How does a binder grip a surface that mixes greasy side chains with charged ones? The first favor burial, while the second resist losing their water unless offered a polar partner. That is the problem posed by this site on a polymerase beta nucleotidyltransferase domain-containing protein from Bacteria candidate phyla.

The target sequence: MSKADVKKIVKKYAKNLHKSDFPFSAIYLFGSHVTGKARKWSDIDVAVISNKLKGNKEKNILRLWQLRRDIDTRIEPLGFTVREFQNDEDPMVYEIRKTGIRIM

The starting binder, a nanobody: QVQLVESGGGVVQPGRSLRLSCAASGFYSRYYAMGWYRQAPGKQRELVASILAQTLFTNYADSVKGRFTISRDNSKNTMYLQMNSLKPEDTAVYYCARPRGDPDYDDAEYAYWGQGTQVTVSS

The predicted pose of the binder on its target:
Amino acid sequence: MSKADVKKIVKKYAKNLHKSDFPFSAIYLFGSHVTGKARKWSDIDVAVISNKLKGNKEKNILRLWQLRRDIDTRIEPLGFTVREFQNDEDPMVYEIRKTGIRIM
Amino acid sequence: QVQLVESGGGVVQPGRSLRLSCAASGFYSRYYAMGWYRQAPGKQRELVASILAQTLFTNYADSVKGRFTISRDNSKNTMYLQMNSLKPEDTAVYYCARPRGDPDYDDAEYAYWGQGTQVTVSS
């Protein structure tokens, strides 16, 4: 699966979030599909930056998982508030900001 | 490199408890869905318990509900399975895994697996 194909899948996921009243400030692709180490079975690692996650974070993370089901089951979503995504002390945030590709 | 190492298996009498541990390396487990699976001789591997990324949401096989508890210690990058009121039917090799997305998705081609730990429940 090409990087262009993965970007199309992530754009479909973003469109589904929008249609489902899940606002976001940004969506990043990261992990093996960005680093060039992806295998045919590799996950599609997606970070959703959204202040909707300030309220009831666990419910809203679950909704990110629910909303991928009609798009592609390889999508593994992570959720961060804008403030959480500015925290370079979190090694996952640092990695996404350093190596990730902003899709939306 | 992703590695998962199970420990805590053993031989116990029915009604006793065991706690399994799954030490993860090469990734931060709190950011991934994780699960415990088991395979008894002659049977297919089945999901026992799962926990979603970034959340406390858990799911359990009907046969273990109320007896088993999955948990995660983010400071140790370790997932646990507390197994109470063990029955002979719980005898199996137990595997921890990072499944591809949905924890109910147990296709071995699409998951990272540990080597497994034997649990035997017999009198």
């Amino acid at each position: 699966m090409s990087k262009a194909d993965v970007k199309k899948i992530v754009k479909k996921y973003a469109k589904n979030l929008h249609k489902s009243d899940f606002p976001f400030s940004a969506i990043y692709l990261f992990g093996s599909h960005v680093t060039g180490k992806a295998r045919k079975w590799s996950d599609i690692d997606v970070a959703v930056i959204s202040n909707k996650l300030k309220g009831n974070k666990e419910k809203n993370i679950l909704r990110l998982w629910q909303l991928r089901r009609d798009i592609d089951t390889r999508i593994e979503p992570l959720g961060f508030t804008v403030r959480e995504f500015q925290n370079d002390e979190d090694p996952m945030v640092y990695e996404i900001r350093k190596t990730g590709i902003r899709i939306m | 490199q992703v590695q998962l190492v199970e420990s805590g298996g053993g031989v116990v009498q029915p009604g006793r408890s065991l706690r399994l541990s799954c030490a993860a390396s090469g990734f931060y487990s709190r950011y991934y869905a994780m699960g415990w699976y088991r395979q008894a001789p002659g049977k297919q591997r089945e999901l026992v318990a799962s926990i979603l990324a970034q959340t406390l949401f858990t799911n359990y096989a009907d046969s273990v509900k109320g007896r088993f508890t999955i948990s995660r210690d983010n400071s140790k990058n370790t997932m646990y399975l507390q197994m109470n009121s063990l029955k002979p039917e719980d005898t199996a090799v137990y595997y921890c895994a990072r499944p591809r997305g949905d924890p109910d998705y147990d296709d071995a081609e699409y998951a990272y697996w540990g080597q497994g730990t034997q649990v035997t429940v017999s009198s």

Every structure and outcome here is a model's prediction, plausible but unmeasured. Numbering runs sequentially along each chain, not by an antibody scheme. Substitutions are always in the binder's loops, CDR1 to CDR3, and each trial starts from the best design so far, the incumbent.

## Trial 1: Positions 57 and 102

Phe57 rests against target Glu58 and Leu62, and Asp102 grazes target Arg68. Does changing phenylalanine 57 to leucine and aspartate 102 to threonine leave less predicted affinity?

Result: No, the variant is predicted to hold more, and becomes the incumbent. Leu57 keeps the same partners, and Thr102 brushes target Trp65 and Arg68. Binder Leu52 and Gln54 gain packing with target Leu62 and Gly79 respectively, while binder Leu56 loses its packing with Glu58. A smaller residue 57 may let CDR2 settle, but either substitution could be responsible.

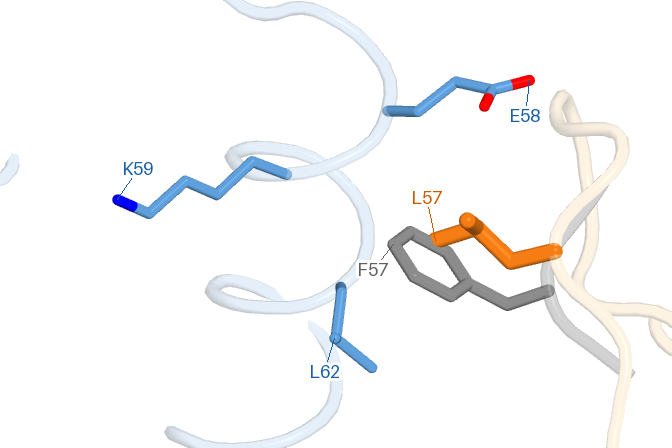
Phenylalanine 57 to leucine, with the old side chain gray, the new one orange, and target Glu58, Lys59 and Leu62 blue. Each close-up shows one of several predicted models, with close polar atoms joined by dashes; the text goes by what most predictions agree on, which may be fewer bonds.

## Trial 2: Positions 31, 55 and 104

Tyr31 lies against target Leu78, Phe80 and Met92 and hydrogen-bonds to Asp90. Thr55 meets target Glu58 and Ile61, while Asp104 has no steady partner. Can we change tyrosine 31 to valine, threonine 55 to lysine and aspartate 104 to tyrosine without losing binding?

Result: No, predicted binding drops sharply. The model cannot place this variant reliably, so its contacts are unknown. Losing the ring at 31 and crowding position 55 are both plausible causes.

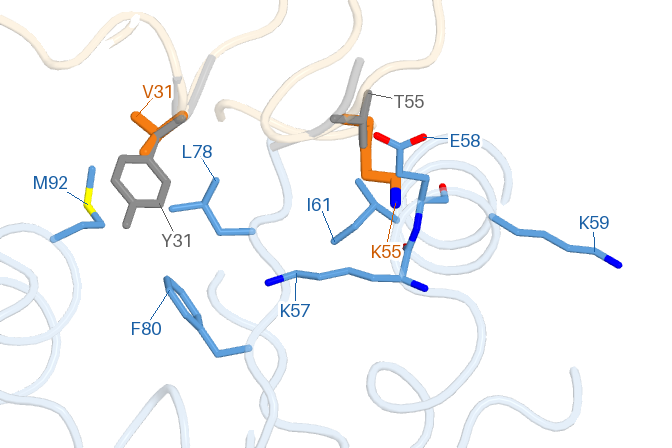
Tyrosine 31 to valine and threonine 55 to lysine, overlaid on the earlier pose near target Glu58, Ile61, Leu78, Phe80 and Met92.

## Trial 3: Positions 102, 103 and 110

Thr102 skims target Trp65 and Arg68, Pro103 makes no lasting contact, and Tyr110 leans on target Trp41. Is changing threonine 102 to glutamate, proline 103 to methionine and tyrosine 110 to methionine an improvement?

Result: No, it is a predicted step backward. Glu102 hydrogen-bonds to target Thr73 and Met110 still meets Trp41, but binder Arg100 loses its hydrogen bond to Trp41's backbone and its packing against target Arg74. CDR3 may shift at a net cost.

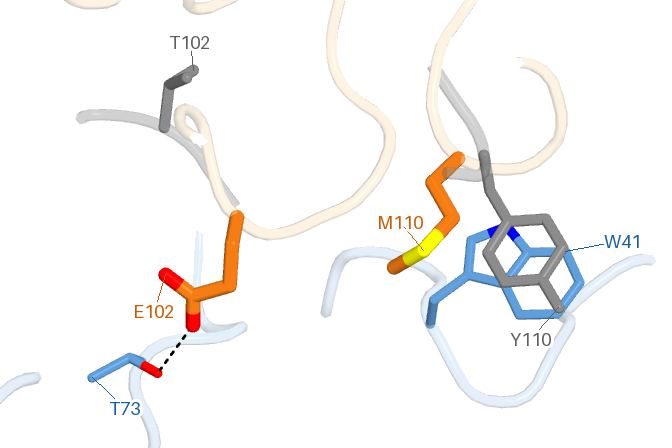
Threonine 102 to glutamate and tyrosine 110 to methionine near target Trp41 and Thr73, with the old binder overlaid on the new pose.

## Trial 4: Positions 99 and 102

Pro99 lightly touches target Glu76, as Thr102 does target Trp65 and Arg68. With proline 99 to arginine and threonine 102 to tyrosine, does the variant retain, exceed or fall short of the incumbent's binding?

Result: It retains about the same predicted binding, and the incumbent stays. Tyr102 settles against target Leu62 and Trp65, Arg99 finds no steady partner, and binder Tyr110 loses its packing with target Trp41. Gains and losses may cancel.

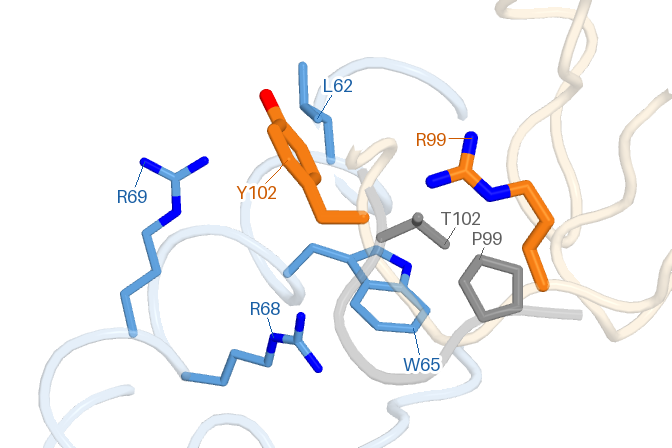
Threonine 102 to tyrosine and proline 99 to arginine, with target Leu62, Trp65, Arg68 and Arg69.

## Trial 5: Positions 28, 53 and 56

Tyr28 rests on target Pro91, Ala53 grazes target Ile61 and Trp65, and Leu56's backbone hydrogen-bonds to target Glu58. Do tyrosine 28 to tryptophan, alanine 53 to tyrosine and leucine 56 to alanine leave less affinity?

Result: Yes, the variant is predicted to retain less. Trp28 adds target Met92, Tyr53 meets target Ile61, Leu62 and Trp65, and binder Arg98 gains a salt bridge to target Glu76. However, Ala56 only brushes Glu58, and binder Leu52 loses Leu62 and Trp65. The bulky tyrosine may displace its neighbor.

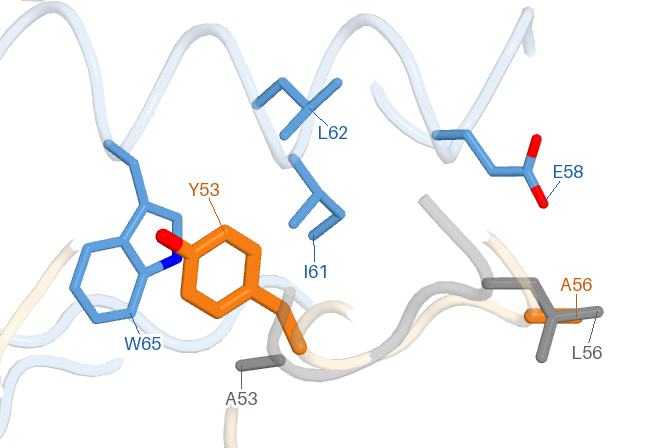
Alanine 53 to tyrosine and leucine 56 to alanine, with target Glu58, Ile61, Leu62 and Trp65.

## Trial 6: Positions 52 and 54

Leu52 sits against target Leu62 and Trp65. Gln54 fits against target Ile61, Leu78 and Gly79, hydrogen-bonding to the glycine's backbone. Can we order leucine 52 to lysine with glutamine 54 to valine without worrying about binding?

Result: No, binding likely drops steeply, and no dependable complex emerges. Lysine brings charge to a greasy patch and valine's side chain cannot hydrogen-bond, so either could be to blame.

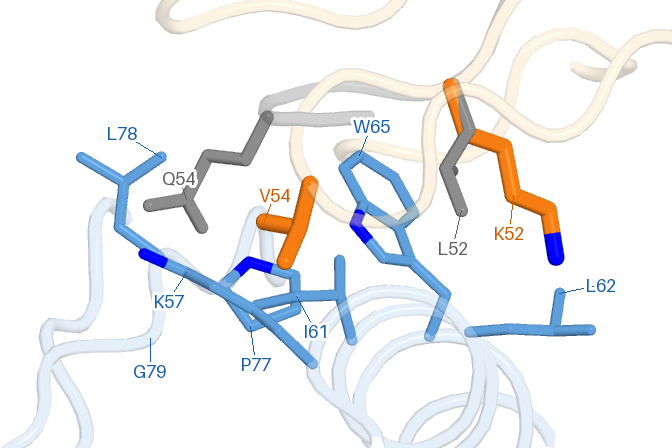
Glutamine 54 to valine and leucine 52 to lysine, overlaid on the earlier pose near target Ile61, Leu62, Trp65 and Gly79.

## Trial 7: Positions 54, 57 and 100

Gln54 bonds to target Gly79, and Leu57 contacts target Glu58 and Leu62. Arg100 lies against target Trp41, bonding to its backbone, and against the like-charged Arg74. Do glutamine 54 to glutamate, leucine 57 to isoleucine and arginine 100 to leucine improve on the incumbent?

Result: No, they are a large predicted step backward, with no trustworthy placement. Neither glutamate nor leucine normally donates a side-chain hydrogen bond, so links to the target's backbone may be lost.

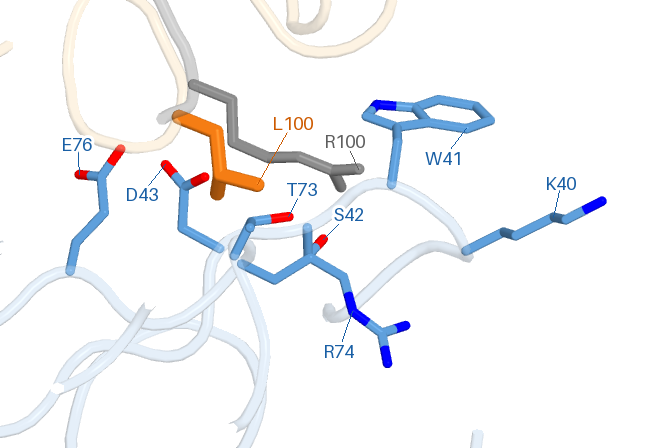
Arginine 100 to leucine, overlaid on the earlier pose near target Trp41, Asp43, Arg74 and Glu76.

## Trial 8: Positions 28, 100 and 110

Tyr28 contacts target Pro91, while Arg100 and Tyr110 share target Trp41. With tyrosine 28 to leucine, arginine 100 to tyrosine and tyrosine 110 to glutamate, does binding match, exceed or fall short of the incumbent's?

Result: It is predicted to fall short. Pro91 and Trp41 remain in contact, but Tyr100 lacks arginine's hydrogen bond to the target backbone and its contact with Arg74. That may matter, as may the rings lost at 28 and 110.

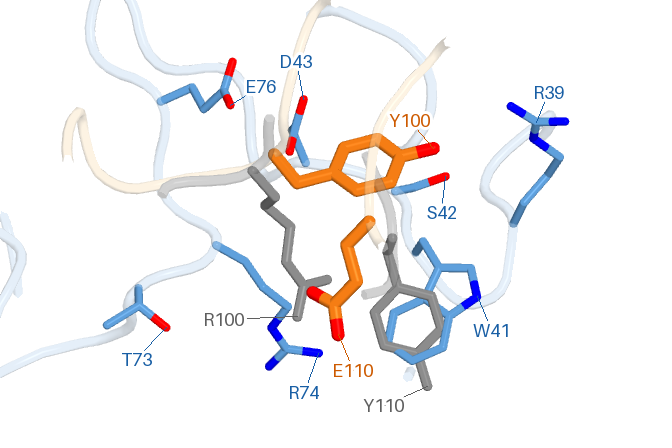
Arginine 100 to tyrosine and tyrosine 110 to glutamate, around target Trp41, Asp43 and Arg74.

## Trial 9: Position 33

In the incumbent, Ala33 has no steady contact with the target. Is alanine 33 to threonine an improvement?

Result: Yes, a predicted improvement, and it is carried forward. Thr33 just reaches target Trp65, and binder Tyr32 gains contact with target Met92. The slightly larger side chain may help by positioning CDR1.

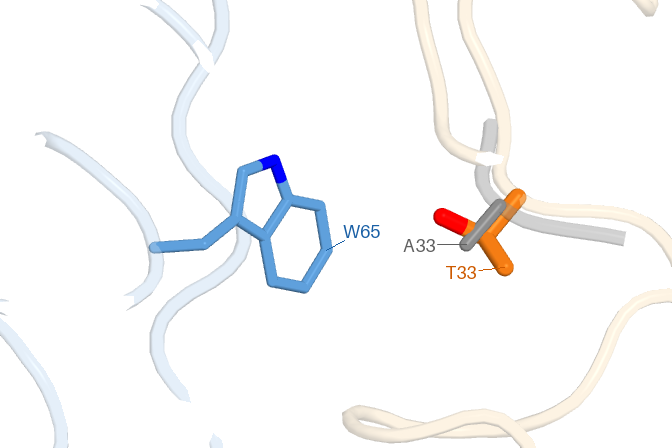
Alanine 33 to threonine beside target Trp65.

## Trial 10: Positions 54, 56 and 101

Gln54 bonds to target Gly79, and the backbones of Leu56 and Gly101 bond to target Glu58 and Glu76 respectively. Can we change glutamine 54, leucine 56 and glycine 101 all to tyrosine and keep binding?

Result: No, expected binding falls a long way, and the model finds no convincing arrangement. The rings probably need more room than these close approaches allow.

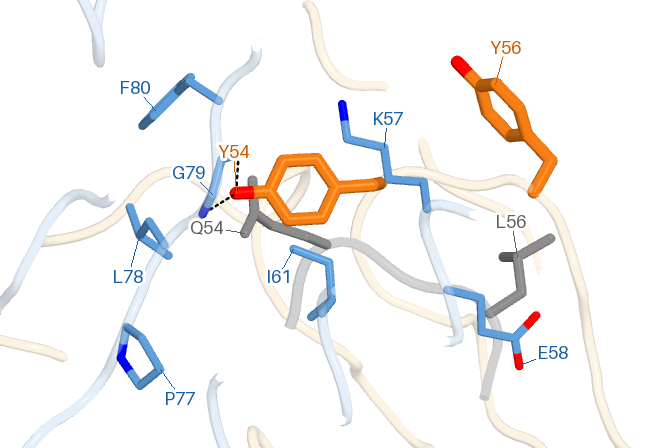
Glutamine 54 to tyrosine and leucine 56 to tyrosine, near target Glu58, Ile61, Leu78 and Gly79.

## Trial 11: Valine at 55

Thr55 nestles against target Glu58 and Ile61. Does threonine 55 to valine, which swaps a hydroxyl for a methyl, leave less affinity?

Result: Yes, predicted affinity is lower. Val55 keeps both partners, but binder Leu52 loses target Leu62, Gln54 loses target Ile61, and Leu56 loses its backbone bond to Glu58. Since the shape hardly changes, the hydroxyl probably helps organize the loop.

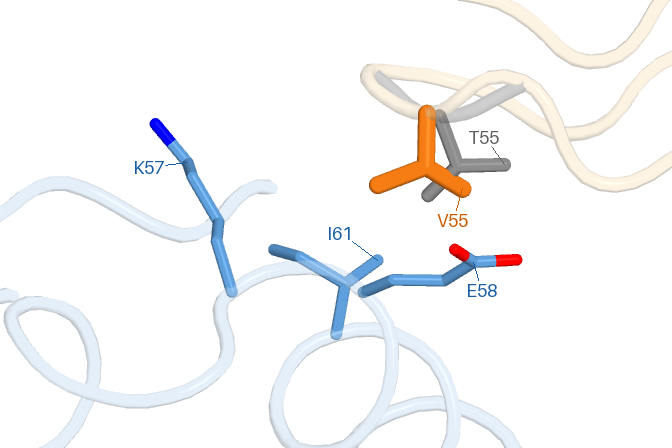
Threonine 55 to valine, with target Lys57, Glu58 and Ile61.

## Trial 12: Histidine at 55

Threonine 55 to histidine offers target Glu58 and Ile61 a larger polar neighbor. Does it retain, exceed or fall short of the incumbent's binding?

Result: It falls far short in the prediction. His55 keeps both contacts and hydrogen-bonds to Glu58's backbone, yet binder Leu56 loses its bond to Glu58, Leu52 loses target Leu62, and Tyr32 loses target Met92. Polarity alone seems insufficient, and the ring may push the loops out of position.

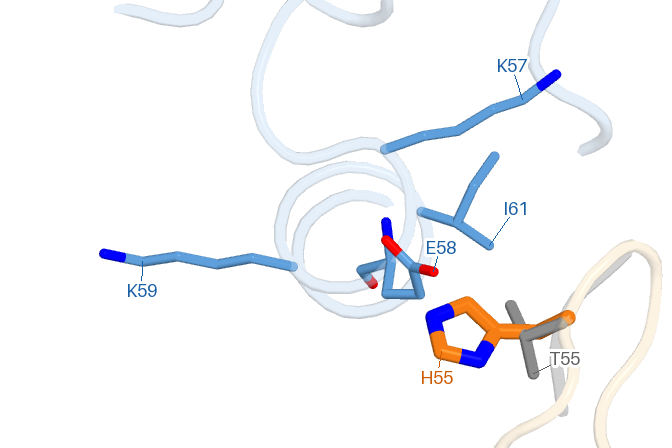
Threonine 55 to histidine, with target Lys57, Glu58, Lys59 and Ile61.

## Trial 13: Positions 31, 102 and 110

Tyr31 spans target Leu78, Phe80, Met92 and Asp90, Thr102 grazes target Arg68, and Tyr110 now both touches and hydrogen-bonds to target Trp41. Are tyrosine 31 to isoleucine, threonine 102 to alanine and tyrosine 110 to arginine an improvement?

Result: No, they are a major predicted setback. Ile31 loses Phe80 and Asp90, and Ala102 only skims target Trp65 and Arg68. Arg110 gains a salt bridge to target Asp43 and bonds to Trp41's backbone, while binder Arg100 loses its own bond there. Removing Tyr31 is a likely cause, though it is not tested alone.

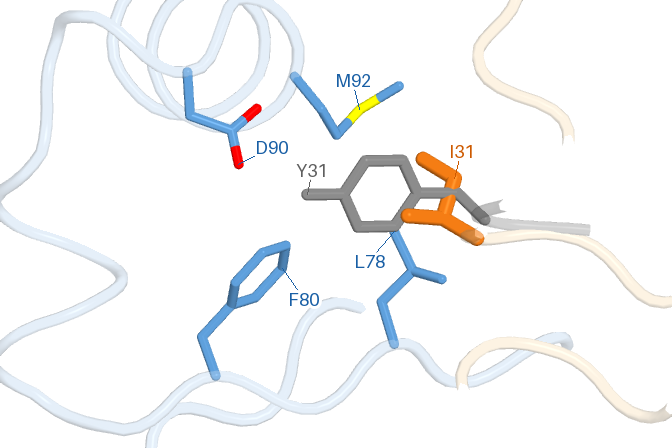
Tyrosine 31 to isoleucine, with target Leu78, Phe80, Asp90 and Met92.

## Trial 14: Position 54

Gln54 lies against target Ile61 and Leu78 and bonds to Gly79's backbone. Can we order glutamine 54 to tryptophan without fear of losing binding?

Result: No, predicted binding drops heavily, and the variant cannot be placed with confidence. This time position 54 is isolated. Tryptophan is probably too bulky to fit where the slender amide reaches the target's backbone.

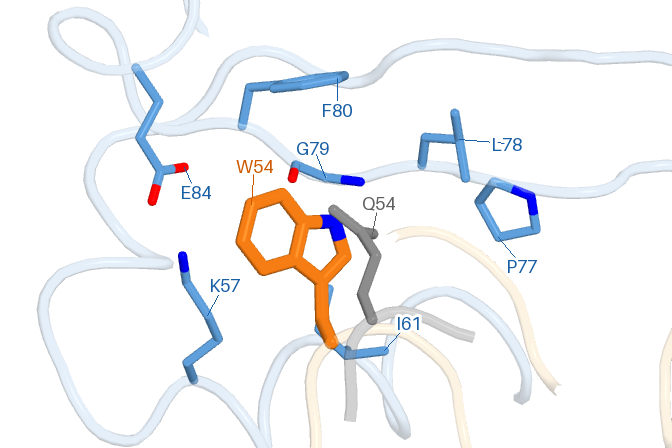
Glutamine 54 to tryptophan, near target Ile61, Leu78, Gly79 and Phe80.

## Trial 15: Isoleucine at 55

Threonine 55 to isoleucine puts more hydrocarbon where threonine meets target Glu58 and Ile61. Is that an improvement?

Result: No, it is a predicted step backward. Ile55 keeps those contacts, but binder Leu52 loses target Leu62, Leu57 loses Glu58, and Leu56's backbone bond disappears again. Valine, histidine and isoleucine together suggest that this position needs both small size and a hydroxyl.

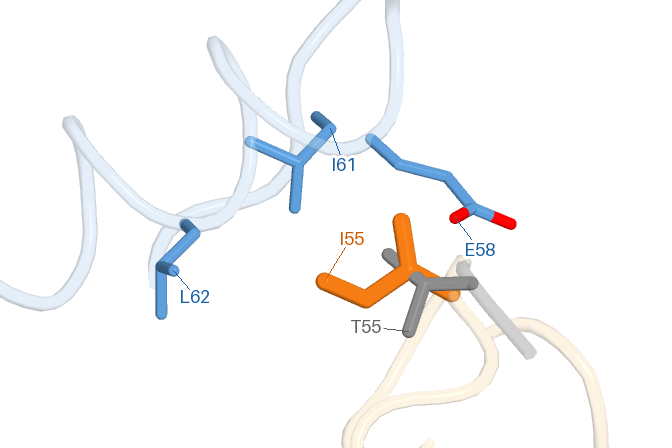
Threonine 55 to isoleucine, with target Glu58, Ile61 and Leu62.

## Trial 16: Positions 32, 56 and 99

Tyr32 touches target Met92, Leu56's backbone bonds to target Glu58, and Pro99 grazes target Glu76. With tyrosine 32 to arginine, leucine 56 to serine and proline 99 to isoleucine, does binding match, exceed or fall short of the incumbent's?

Result: It is predicted to exceed it, and all three substitutions are kept. Arg32 forms salt bridges with target Asp45 and Glu76. Ser56 keeps the backbone bond and adds a side-chain hydrogen bond to Glu58, while Ile99 only brushes Glu76. Giving these carboxylates partners probably helps, though no substitution can take sole credit.

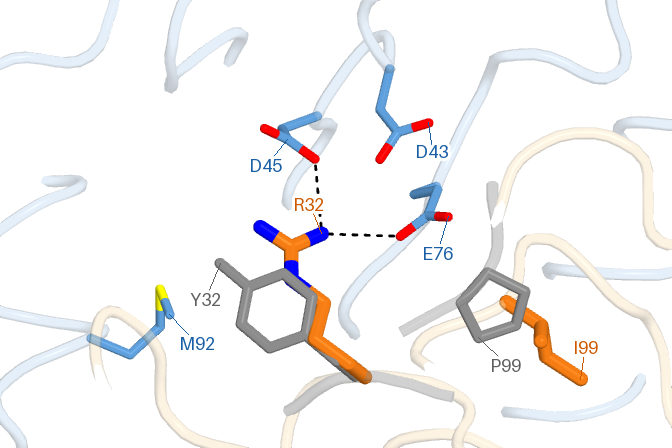
Tyrosine 32 to arginine and proline 99 to isoleucine, with target Asp43, Asp45, Glu76 and Met92.

## Trial 17: Position 30

Arg30 forms a salt bridge with target Asp90. Does arginine 30 to tryptophan leave less affinity?

Result: No, predicted affinity is about the same, and the incumbent stays. Trp30 has no steady partner, so the bridge apparently contributes little, perhaps because water competes for both charges.

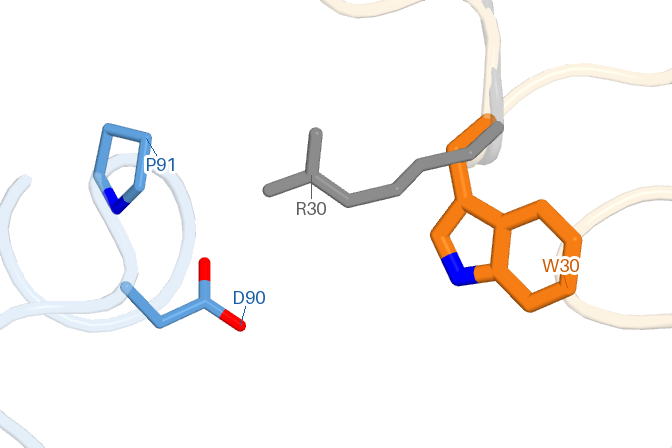
Arginine 30 to tryptophan, with target Asp90 and Pro91.

## What does this target want?

The best design comes from trial 16 and is predicted to bind far better than the start. It carries Arg32, Thr33, Ser56, Leu57, Ile99 and Thr102.

Its sequence: QVQLVESGGGVVQPGRSLRLSCAASGFYSRYRTMGWYRQAPGKQRELVASILAQTSLTNYADSVKGRFTISRDNSKNTMYLQMNSLKPEDTAVYYCARIRGTPDYDDAEYAYWGQGTQVTVSS

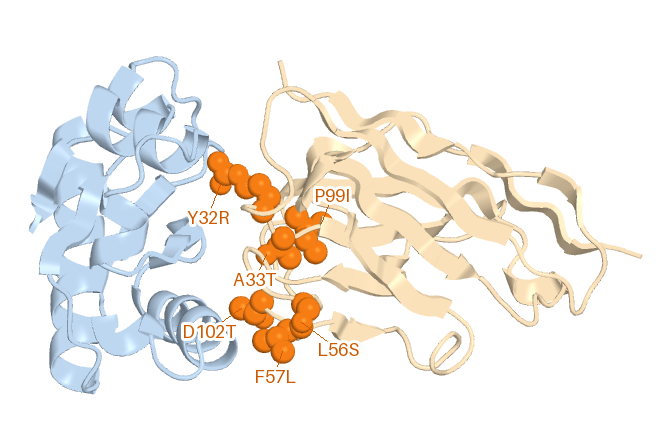
The final complex, with the target pale blue, the binder pale orange, and side chains that differ from the start as orange spheres.

The predictions favor covering the greasy patches while partnering the polar groups beside them. In CDR1, that means tyrosine at 31, against target Leu78, Phe80 and Met92 and bonded to Asp90, arginine at 32 for target Asp45 and Glu76, and threonine at 33. In CDR2, they favor leucines at 52 and 57 around target Leu62, glutamine at 54 for the backbone of target Gly79, threonine at 55, and serine at 56 for target Glu58. In CDR3, they favor Arg100 and Tyr110 against target Trp41, with the arginine also pairing with target Asp43.

Single substitutions support the preferences at 33, 54 and 55 and suggest tolerance at 30, while the rest are inferred from grouped changes. The predictions argue against a bulky ring at 54 and greasy or large residues at 55, and more tentatively against charge at 52, bulk at 53, or removing Tyr31 or Arg100. Above all, they disfavor new contacts that come at the expense of a neighboring residue's fit.